# Mutations in a minibinder against UPF0225 protein A3750_17175

The target was UPF0225 protein A3750_17175, from Gammaproteobacteria.

Target sequence: MQSDLCPCGSNTLYSKCCGPIHLGAADAETAEALMRSRYCAFVKMDSGYLIRSWHESTRPSKLTLDATNWIGLKIKSTHKGLPADLEGWVEFVARYKIDGRAHRLKENSYFKKENGTWFYVSAVES

Starting binder sequence: DDDDDDDEEAIRLMRRIFRNQDELERFEALYRRRNGDDDDEDAVRRALRAAFDAAMRRRYPGTRAEELFRRLYPYLVRFANGEFKFPLANF

Backbone model:
């Protein structure tokens, strides 16, 4: 039961949260939804989705995934990124473990909406 | 505690410079090309500085990086030795 919850911390099932977005059955309607879906894609090692959701201006020439143990995500704030916006910012804290020790990653991610689709661009200064 | 805050800041800075595996591989390749297997502290520092400067020019052209290199040097050494790890994920 609890293992079926979406890793993004929405407290809903993966199959009703990020799963449909990963399958292409639904779109991320907000920058926050895209950010959550990308977090889950890193958890699930879905490189295809990560490439598809990356803005071409910043997309790496190759993507080799590491095995970082992501253990939690919390959205701290958003600026714009609503369905009618063309840009969005999502500030978050993600927790991960390395060598048995928990760490925090705090970043502010920038997103752009082009032709009705949200894309990850880069981390930016808050 | 204070050590965790320093590590968090160093990781934030490293991730801004080395934003994906390709950039880490370029850094490591430049470091190895200049240092080989040399254990001389001065040689290691020069090789790490050269690789760091190349990464900075690629990502942040025109930025003076002496103070940043000094702050990150312990982490760069540990990274080169396989003793420091940080995540590459970009959400």
């Amino acid at each position: 039961m609890q293992s079926d919850l979406c890793p993004c911390g929405s407290n809903t099932l993966y199959s009703k949260c990020c799963g449909p977005i990963h399958l292409g059955a639904a779109d991320a309607e907000t920058a926050e939804a895209l950010m959550r879906s990308r977090y889950c894609a890193f958890v699930k090692m879905d490189s295809g989705y990560l490439i598809r959701s990356w803005h071409e201006s910043t997309r790496p020439s190759k993507l080799t995934l590491d095995a970082t143990n992501w253990i939690g995500l919390k959205i701290k704030s958003t600026h714009k990124g609503l369905p009618a916006d063309l840009e969005g910012w999502v500030e978050f804290v993600a927790r991960y473990k390395i060598d048995g020790r928990a760490h925090r990653l705090k970043e502010n991610s920038y997103f752009k909406k082009e032709n009705g689709t949200w894309f990850y661009v880069s981390a930016v200064e808050s | 505690d204070d050590d965790d805050d320093d590590d968090e800041e160093a990781i934030r800075l490293m991730r801004r410079i080395f934003r994906n595996q390709d950039e880490l591989e370029r850094f490591e390749a430049l470091y190895r090309r200049r240092n080989g297997d040399d254990d001389d502290e001065d040689a290691v520092r020069r090789a790490l500085r050269a690789a760091f400067d190349a990464a900075m020019r690629r990502r942040y052209p025109g930025t003076r990086a002496e103070e940043l290199f000094r702050r990150l040097y312990p982490y760069l050494v540990r990274f080169a030795n396989g003793e420091f790890k940080f995540p590459l994920a970009n959400f």

All structures and binding effects described here were predicted by a model, and none was measured in an experiment.

## The C-terminal tail and the helix contacts

The first mutant carried P87E. In the starting design, which served as the baseline, Pro87 in the binder's C-terminal tail rested against target Thr68, Trp70 and Tyr96. The mutant came out behind in the prediction and was set aside. It could not be placed reliably on the target, so its contacts were unknown. A proline ring offers aromatic side chains a compact nonpolar surface, which a flexible, charged glutamate probably could not replace.

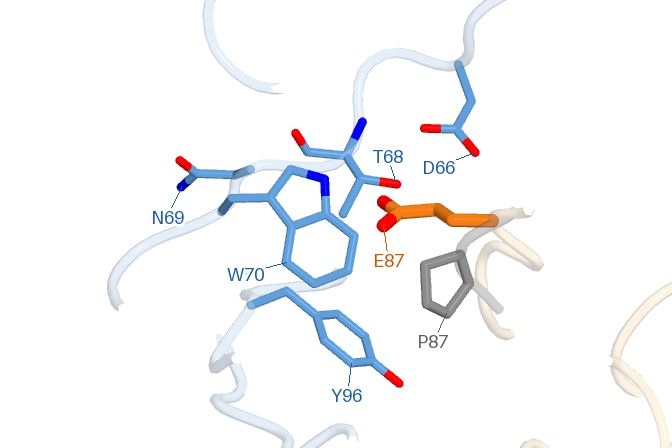
P87E laid onto the earlier design's pose, with the old side chain in gray, the new one in orange, and target residues including Thr68, Trp70 and Tyr96 in blue. The close-ups each come from a single predicted structure, whose polar contacts are dashed; some don't hold up in repeat predictions, and the text doesn't count them.

The next mutant combined N20D and A89F. Binder Asn20, in the loop after helix 1, touched target Pro60, while binder Ala89 sat against target Phe42 and Trp70. The prediction put the pair behind the baseline, with no dependable binding geometry. Phenylalanine may have been too large for a space that held a methyl group, though the new charge at binder position 20 could also have been responsible.

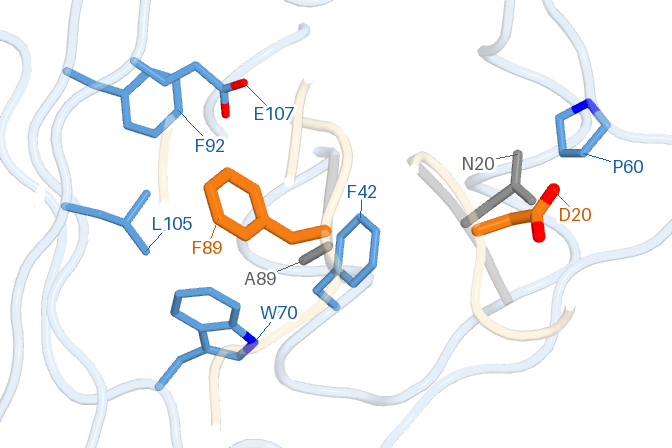
A89F and N20D, shown with target residues including Phe42, Pro60 and Trp70.

F91V changed the binder's C-terminal residue. Phe91 lay among target Met35, Tyr39, Phe42, Trp70 and Phe92, and its backbone formed a hydrogen bond with target Ser109. Valine came out behind in the prediction, and the arrangement of the complex became uncertain. Since valine is also hydrophobic, the result suggested that this largely aromatic pocket needed the reach or flat shape of the ring as well.

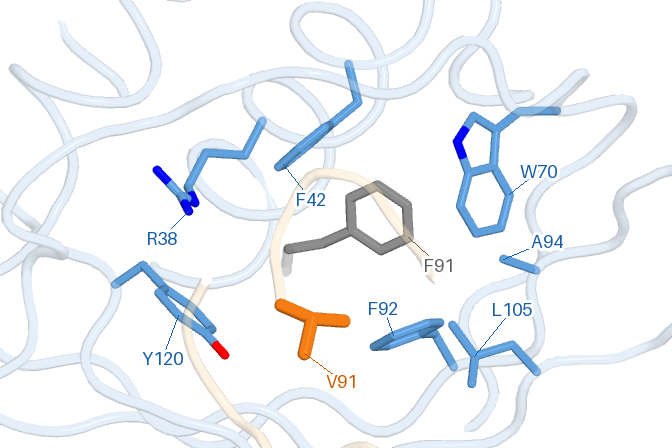
F91V laid onto the earlier design's pose, with target residues including Phe42, Trp70 and Phe92.

R15W and F91Q were made together. Binder Arg15, on helix 1, lay against target Leu105 and formed a salt bridge with target Glu107, while binder Phe91 occupied the aromatic pocket. This mutant fell behind in the prediction and had no trustworthy placement. Either mutation was a plausible cause: tryptophan cannot form the salt bridge, and glutamine offers a polar amide to a mostly nonpolar site.

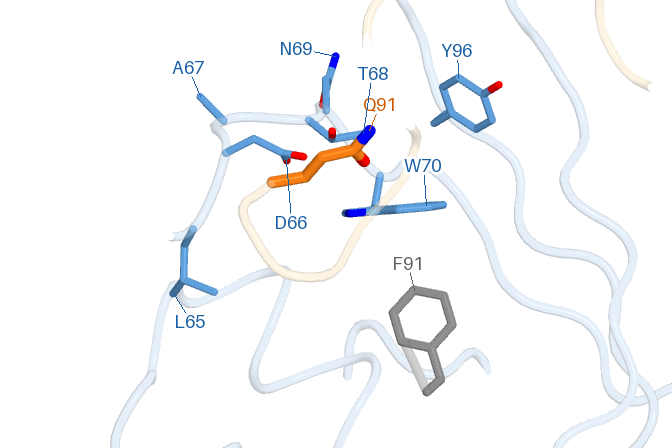
F91Q laid onto the earlier design's pose, with target residues including Asp66, Thr68, Trp70 and Tyr96.

Another mutant paired E25P with F91W. Binder Glu25, in helix 2, formed a salt bridge with target Lys62, and Phe91 was again the binder residue in the pocket. In the prediction the pair came out behind, without a well-defined complex. Tryptophan might have overfilled the pocket, but proline both removed a charge and could have distorted the helix, so the larger ring could not be judged separately.

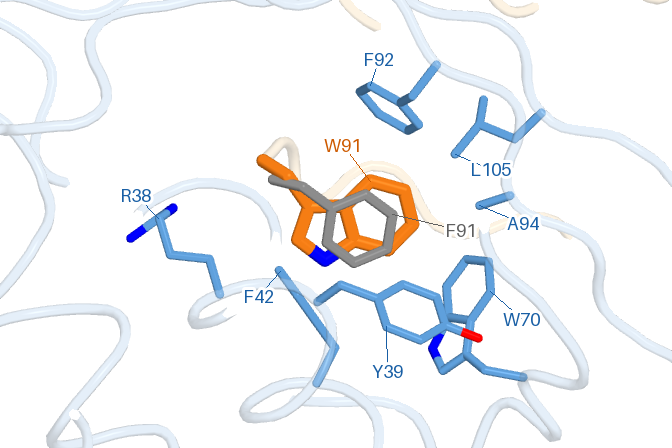
F91W, shown with target residues including Tyr39, Phe42, Trp70 and Phe92.

D4Q, F86V and A89I came as a set. In the binder, Asp4 formed a salt bridge with target Arg101, Phe86 only grazed target Asp66 and Ile98, and Ala89 met target Phe42 and Trp70. The prediction placed this mutant behind, so the starting design remained the baseline. No reliable contacts could be read. Crowding at binder position 89 would fit both this result and the one involving A89F, although neither mutation was tried alone.

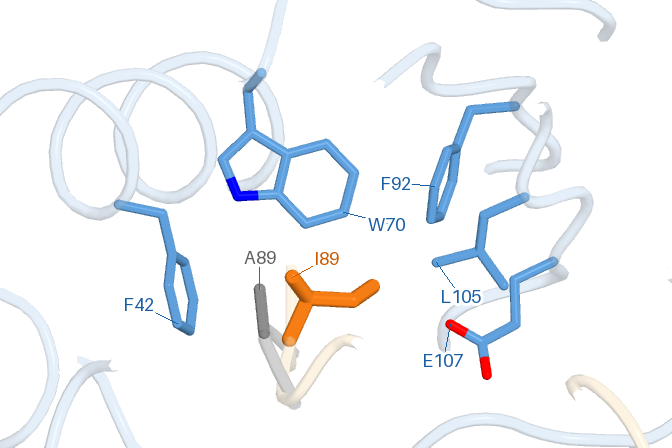
A89I, shown with target residues including Phe42, Trp70 and Leu105.

## The loop beside target Ile98

K85P altered the loop leading into the tail, where binder Lys85 touched target Ile98 and formed a salt bridge with target Asp99. The mutant came out far ahead in the prediction and became the baseline.

Pro85 kept the contact with target Ile98 and gave up the salt bridge. Elsewhere, binder Arg15 settled against target Glu107, and binder Asn20 and Gln21 gained hydrogen bonds to the backbones of target Thr58 and Thr64, respectively. Binder Arg12 lost its salt bridge with target Glu125. Because proline restricts backbone rotation, it may have held the tail in a shape suited to the target, a benefit that apparently outweighed the lost charge pairs.

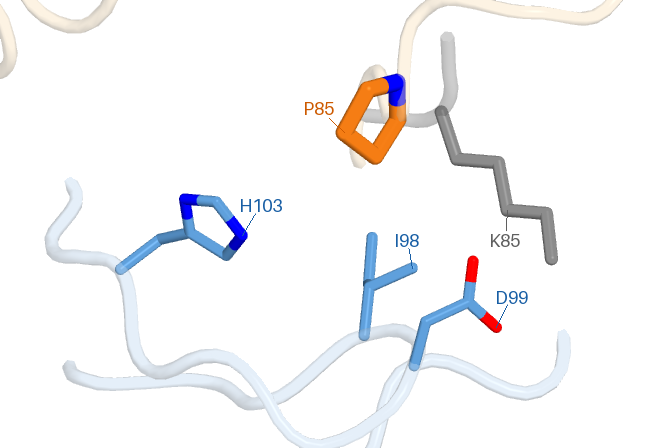
K85P, shown with target Ile98, Asp99 and His103.

## The start of helix 2

D22M was made on the baseline carrying Pro85. Binder Asp22 lay against target Pro60 and Ser61, forming hydrogen bonds with both the backbone and the side chain of that serine. Methionine came out far behind in the prediction. It only brushed target Ser57, Thr58 and Pro60. Binder Glu8 gained a hydrogen bond to the backbone of target Arg104, but binder Arg15, Arg16 and Asn20 all lost contacts. The aspartate's carboxylate had probably fastened helix 2 to this target loop in a way that a nonpolar chain could not.

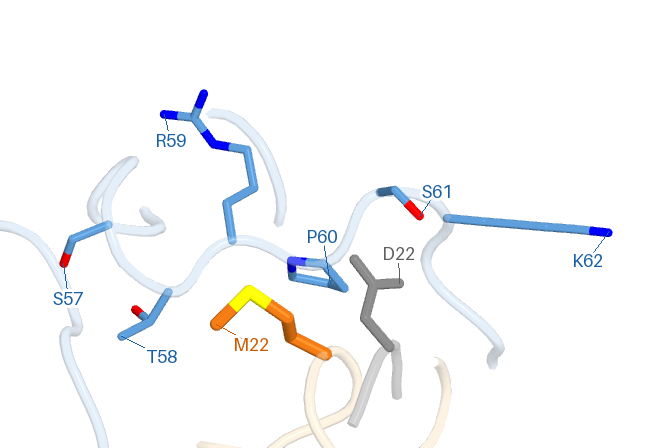
D22M, shown with the target stretch from Ser57 to Lys62.

Q21Y changed the neighboring binder residue, Gln21, which touched target Thr64 and formed a hydrogen bond with its backbone. The prediction left this mutant far behind the baseline. Tyr21 leaned on target Lys62 and Thr64, but the hydrogen bond was gone, as were the contacts of binder Arg16 with target Val124 and binder Asn20 with target Thr58. The ring's added surface seemed a poor exchange for a well-placed amide.

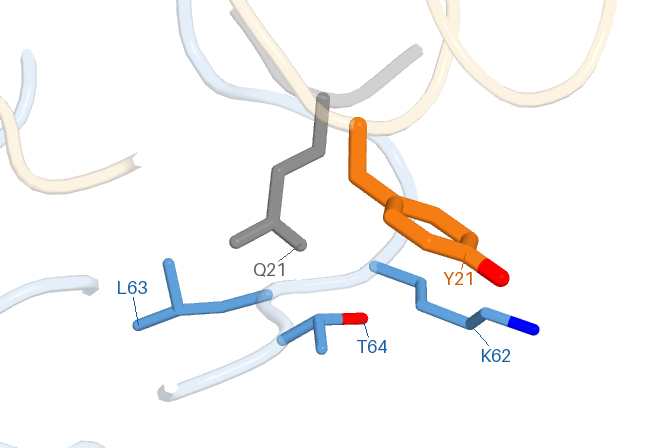
Q21Y, shown with target Lys62, Leu63 and Thr64.

D22S put a small polar residue in place of binder Asp22, the partner of target Pro60 and Ser61. It came out behind by a wide margin in the prediction. Ser22 made no lasting contact with the target, and binder Arg15 and Arg16 lost packing against target Glu107, Val124 and Glu125. Taken with D22M, this suggested that polarity alone was insufficient and that the site favored aspartate's particular reach and charge.

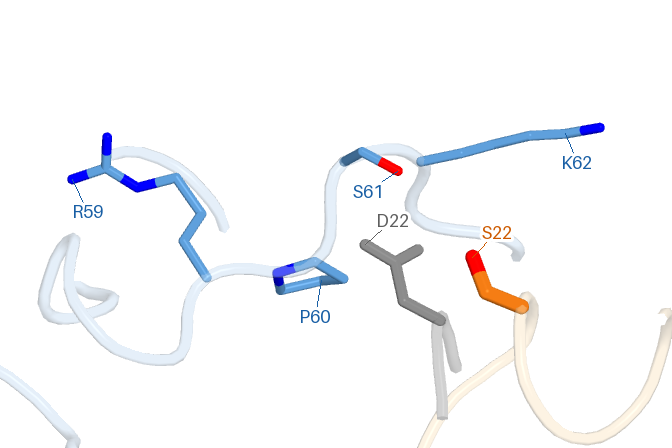
D22S, shown with target Arg59, Pro60, Ser61 and Lys62.

## The tail and the helix 1 face

N90A trimmed binder Asn90, which rested against target Trp54 and Tyr120 while its backbone formed a hydrogen bond with target Arg38. In the prediction, the mutant finished far behind. Ala90 retained all those partners, so the local contacts did not explain the size of the effect. Binder Arg16, Asn20 and Asp22 did lose contacts with target Val124, Thr58 and Ser61, respectively, hinting that the asparagine helped position the binder as a whole.

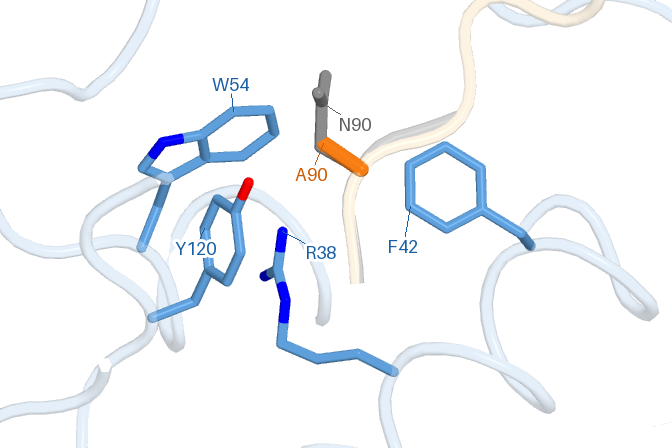
N90A, shown with target Arg38, Phe42, Trp54 and Tyr120.

R15E, D22N and F91L changed separate regions at once. Binder Arg15 contacted target Leu105 and Glu107, binder Asp22 held target Ser61, and binder Phe91 filled the pocket, where in this baseline it also touched target Arg38 and Ala94. The combination came out far behind in the prediction, and its position on the target was unresolved. Glu15 could have repelled target Glu107, Asn22 lacked the carboxylate, and Leu91 lacked the ring, but their shares in the loss could not be separated.

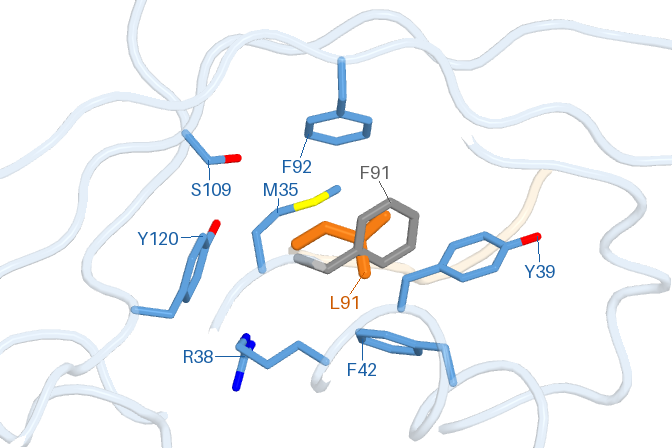
F91L, shown with target residues including Met35, Tyr39, Phe42 and Phe92.

R12K was paired with L88F. Binder Arg12 formed a hydrogen bond with the backbone of target Lys106, close to that lysine's own positive charge. Binder Leu88 touched target Asp66 and made a hydrogen bond to it through the binder's main chain. The prediction put the mutant far behind and gave no credible bound arrangement. Both mutations preserved the general chemical class, so side-chain shape probably mattered at one or both positions.

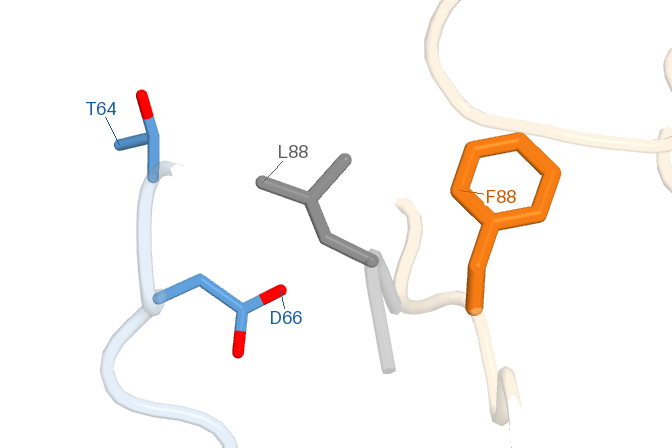
L88F, shown with target Thr64 and Asp66.

D53S and P85Y followed. Binder Asp53, in helix 3, had no regular partner on the target, whereas binder Pro85 touched target Ile98. This mutant came out behind in the prediction. Ser53 stayed out of contact, while Tyr85 formed hydrogen bonds with target Asp66 and Thr68 and lay against target Tyr96 and Ile98. However, binder Asn20 and Gln21 lost the hydrogen bonds that had appeared with K85P, and binder Arg16 left target Val124. Although D53S could have contributed, the result fitted the idea that backbone restraint at position 85 was worth more than added local contacts.

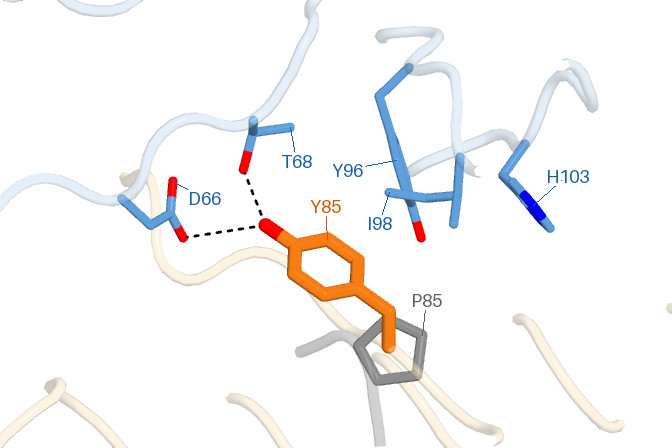
P85Y, shown with target residues including Asp66, Thr68, Tyr96 and Ile98.

A89P introduced a proline farther along the tail, where binder Ala89 met target Phe42 and Trp70. It landed far behind in the prediction, leaving K85P as the only mutation retained so far. The model could not settle on a bound structure. Proline may have forced an unsuitable backbone shape or crowded the target's rings, a reminder that rigidity helps only when it favors the bound conformation.

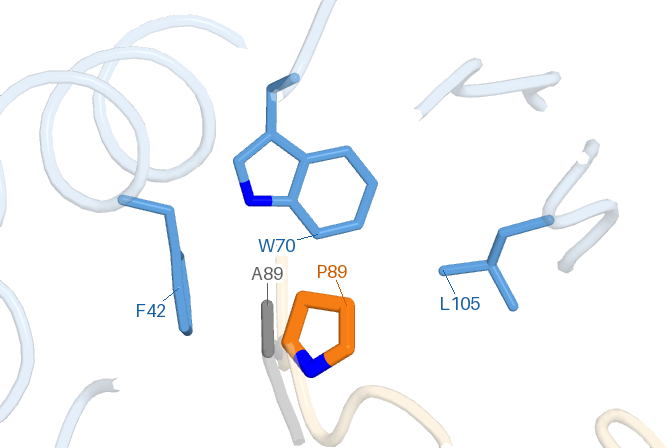
A89P, shown with target Phe42, Trp70 and Leu105.

## Positions outside the contact surface

R64E and F79L changed binder Arg64, in a loop, and binder Phe79, in helix 4. Neither was in sustained contact with the target. The pair came out ahead in the prediction and joined K85P in the baseline. The new residues also stayed clear of the target, so contacts did not explain the gain. An effect on the binder's own fold or overall charge was possible, and neither mutation could be credited alone.

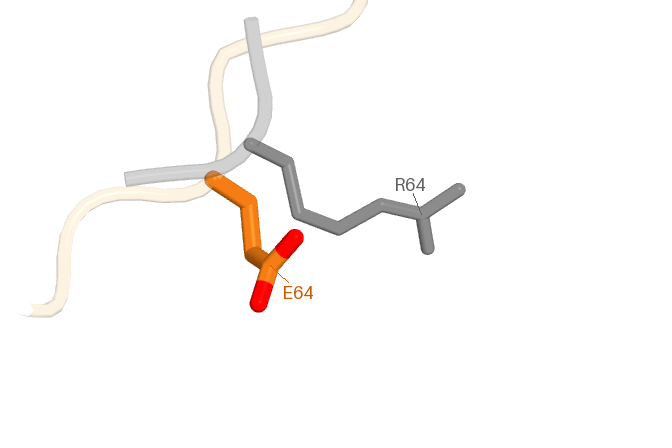
R64E, with no target residue near enough to be drawn.

D7E, E28M and L30E were added to that baseline. Binder Asp7 lay in helix 1, and binder Glu28 and Leu30 in helix 2, all without a consistent target partner. The prediction placed this mutant ahead, and all three mutations were kept. None of the replacements engaged the target, so again the contacts offered no explanation. Glutamate generally suits a helix better than aspartate does, making helix stability one possible contribution.

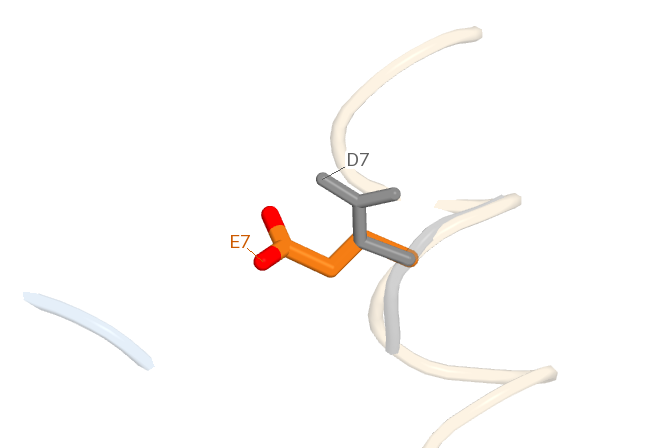
D7E, with no target residue close enough to appear.

## The whole interface

The best design carried D7E, E28M, L30E, R64E, F79L and K85P. It came out far ahead of the starting design in the prediction, and its interface was modelled with confidence.

Final binder sequence: DDDDDDEEEAIRLMRRIFRNQDELERFMAEYRRRNGDDDDEDAVRRALRAAFDAAMRRRYPGTEAEELFRRLYPYLVRLANGEFPFPLANF

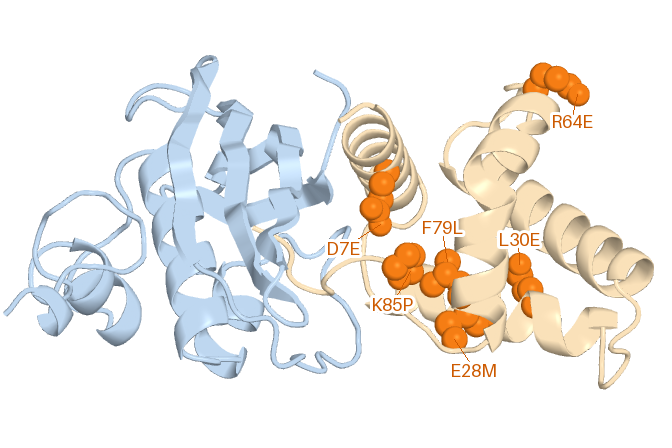
The final complex, with the target in pale blue, the binder in pale orange, and side chains that differ from the start as orange spheres.

The predictions favored a binder whose tail fitted closely against the target's aromatic residues. That meant proline at binder positions 85 and 87, a small alanine at 89 against target Phe42 and Trp70, asparagine at 90 beside target Trp54 and Tyr120, and phenylalanine at 91 in the pocket. The backbones of binder Leu88, Asn90 and Phe91 added hydrogen bonds to target Asp66, Arg38 and Ser109, respectively.

Along the target loop from Thr58 to Thr64, the predictions favored specific polar side chains, above all binder Gln21 and Asp22. On helix 1, the best design kept binder Glu8 paired with target Arg104 and Lys106, binder Arg15 paired with target Glu107, and binder Arg12 and Arg16 in contact nearby, though none of these was mutated alone.

The changes to avoid, on these predictions, were glutamate at binder position 87, proline at 89, a shortened side chain at 90 or 91, and loss of the hydrogen-bonding groups at 21 and 22. Bulk at 89 was also suspect, on the weaker evidence of combined mutations. The favored binder kept its close-fitting contact residues, had a proline leading into the tail, and took its other changes outside the contact surface.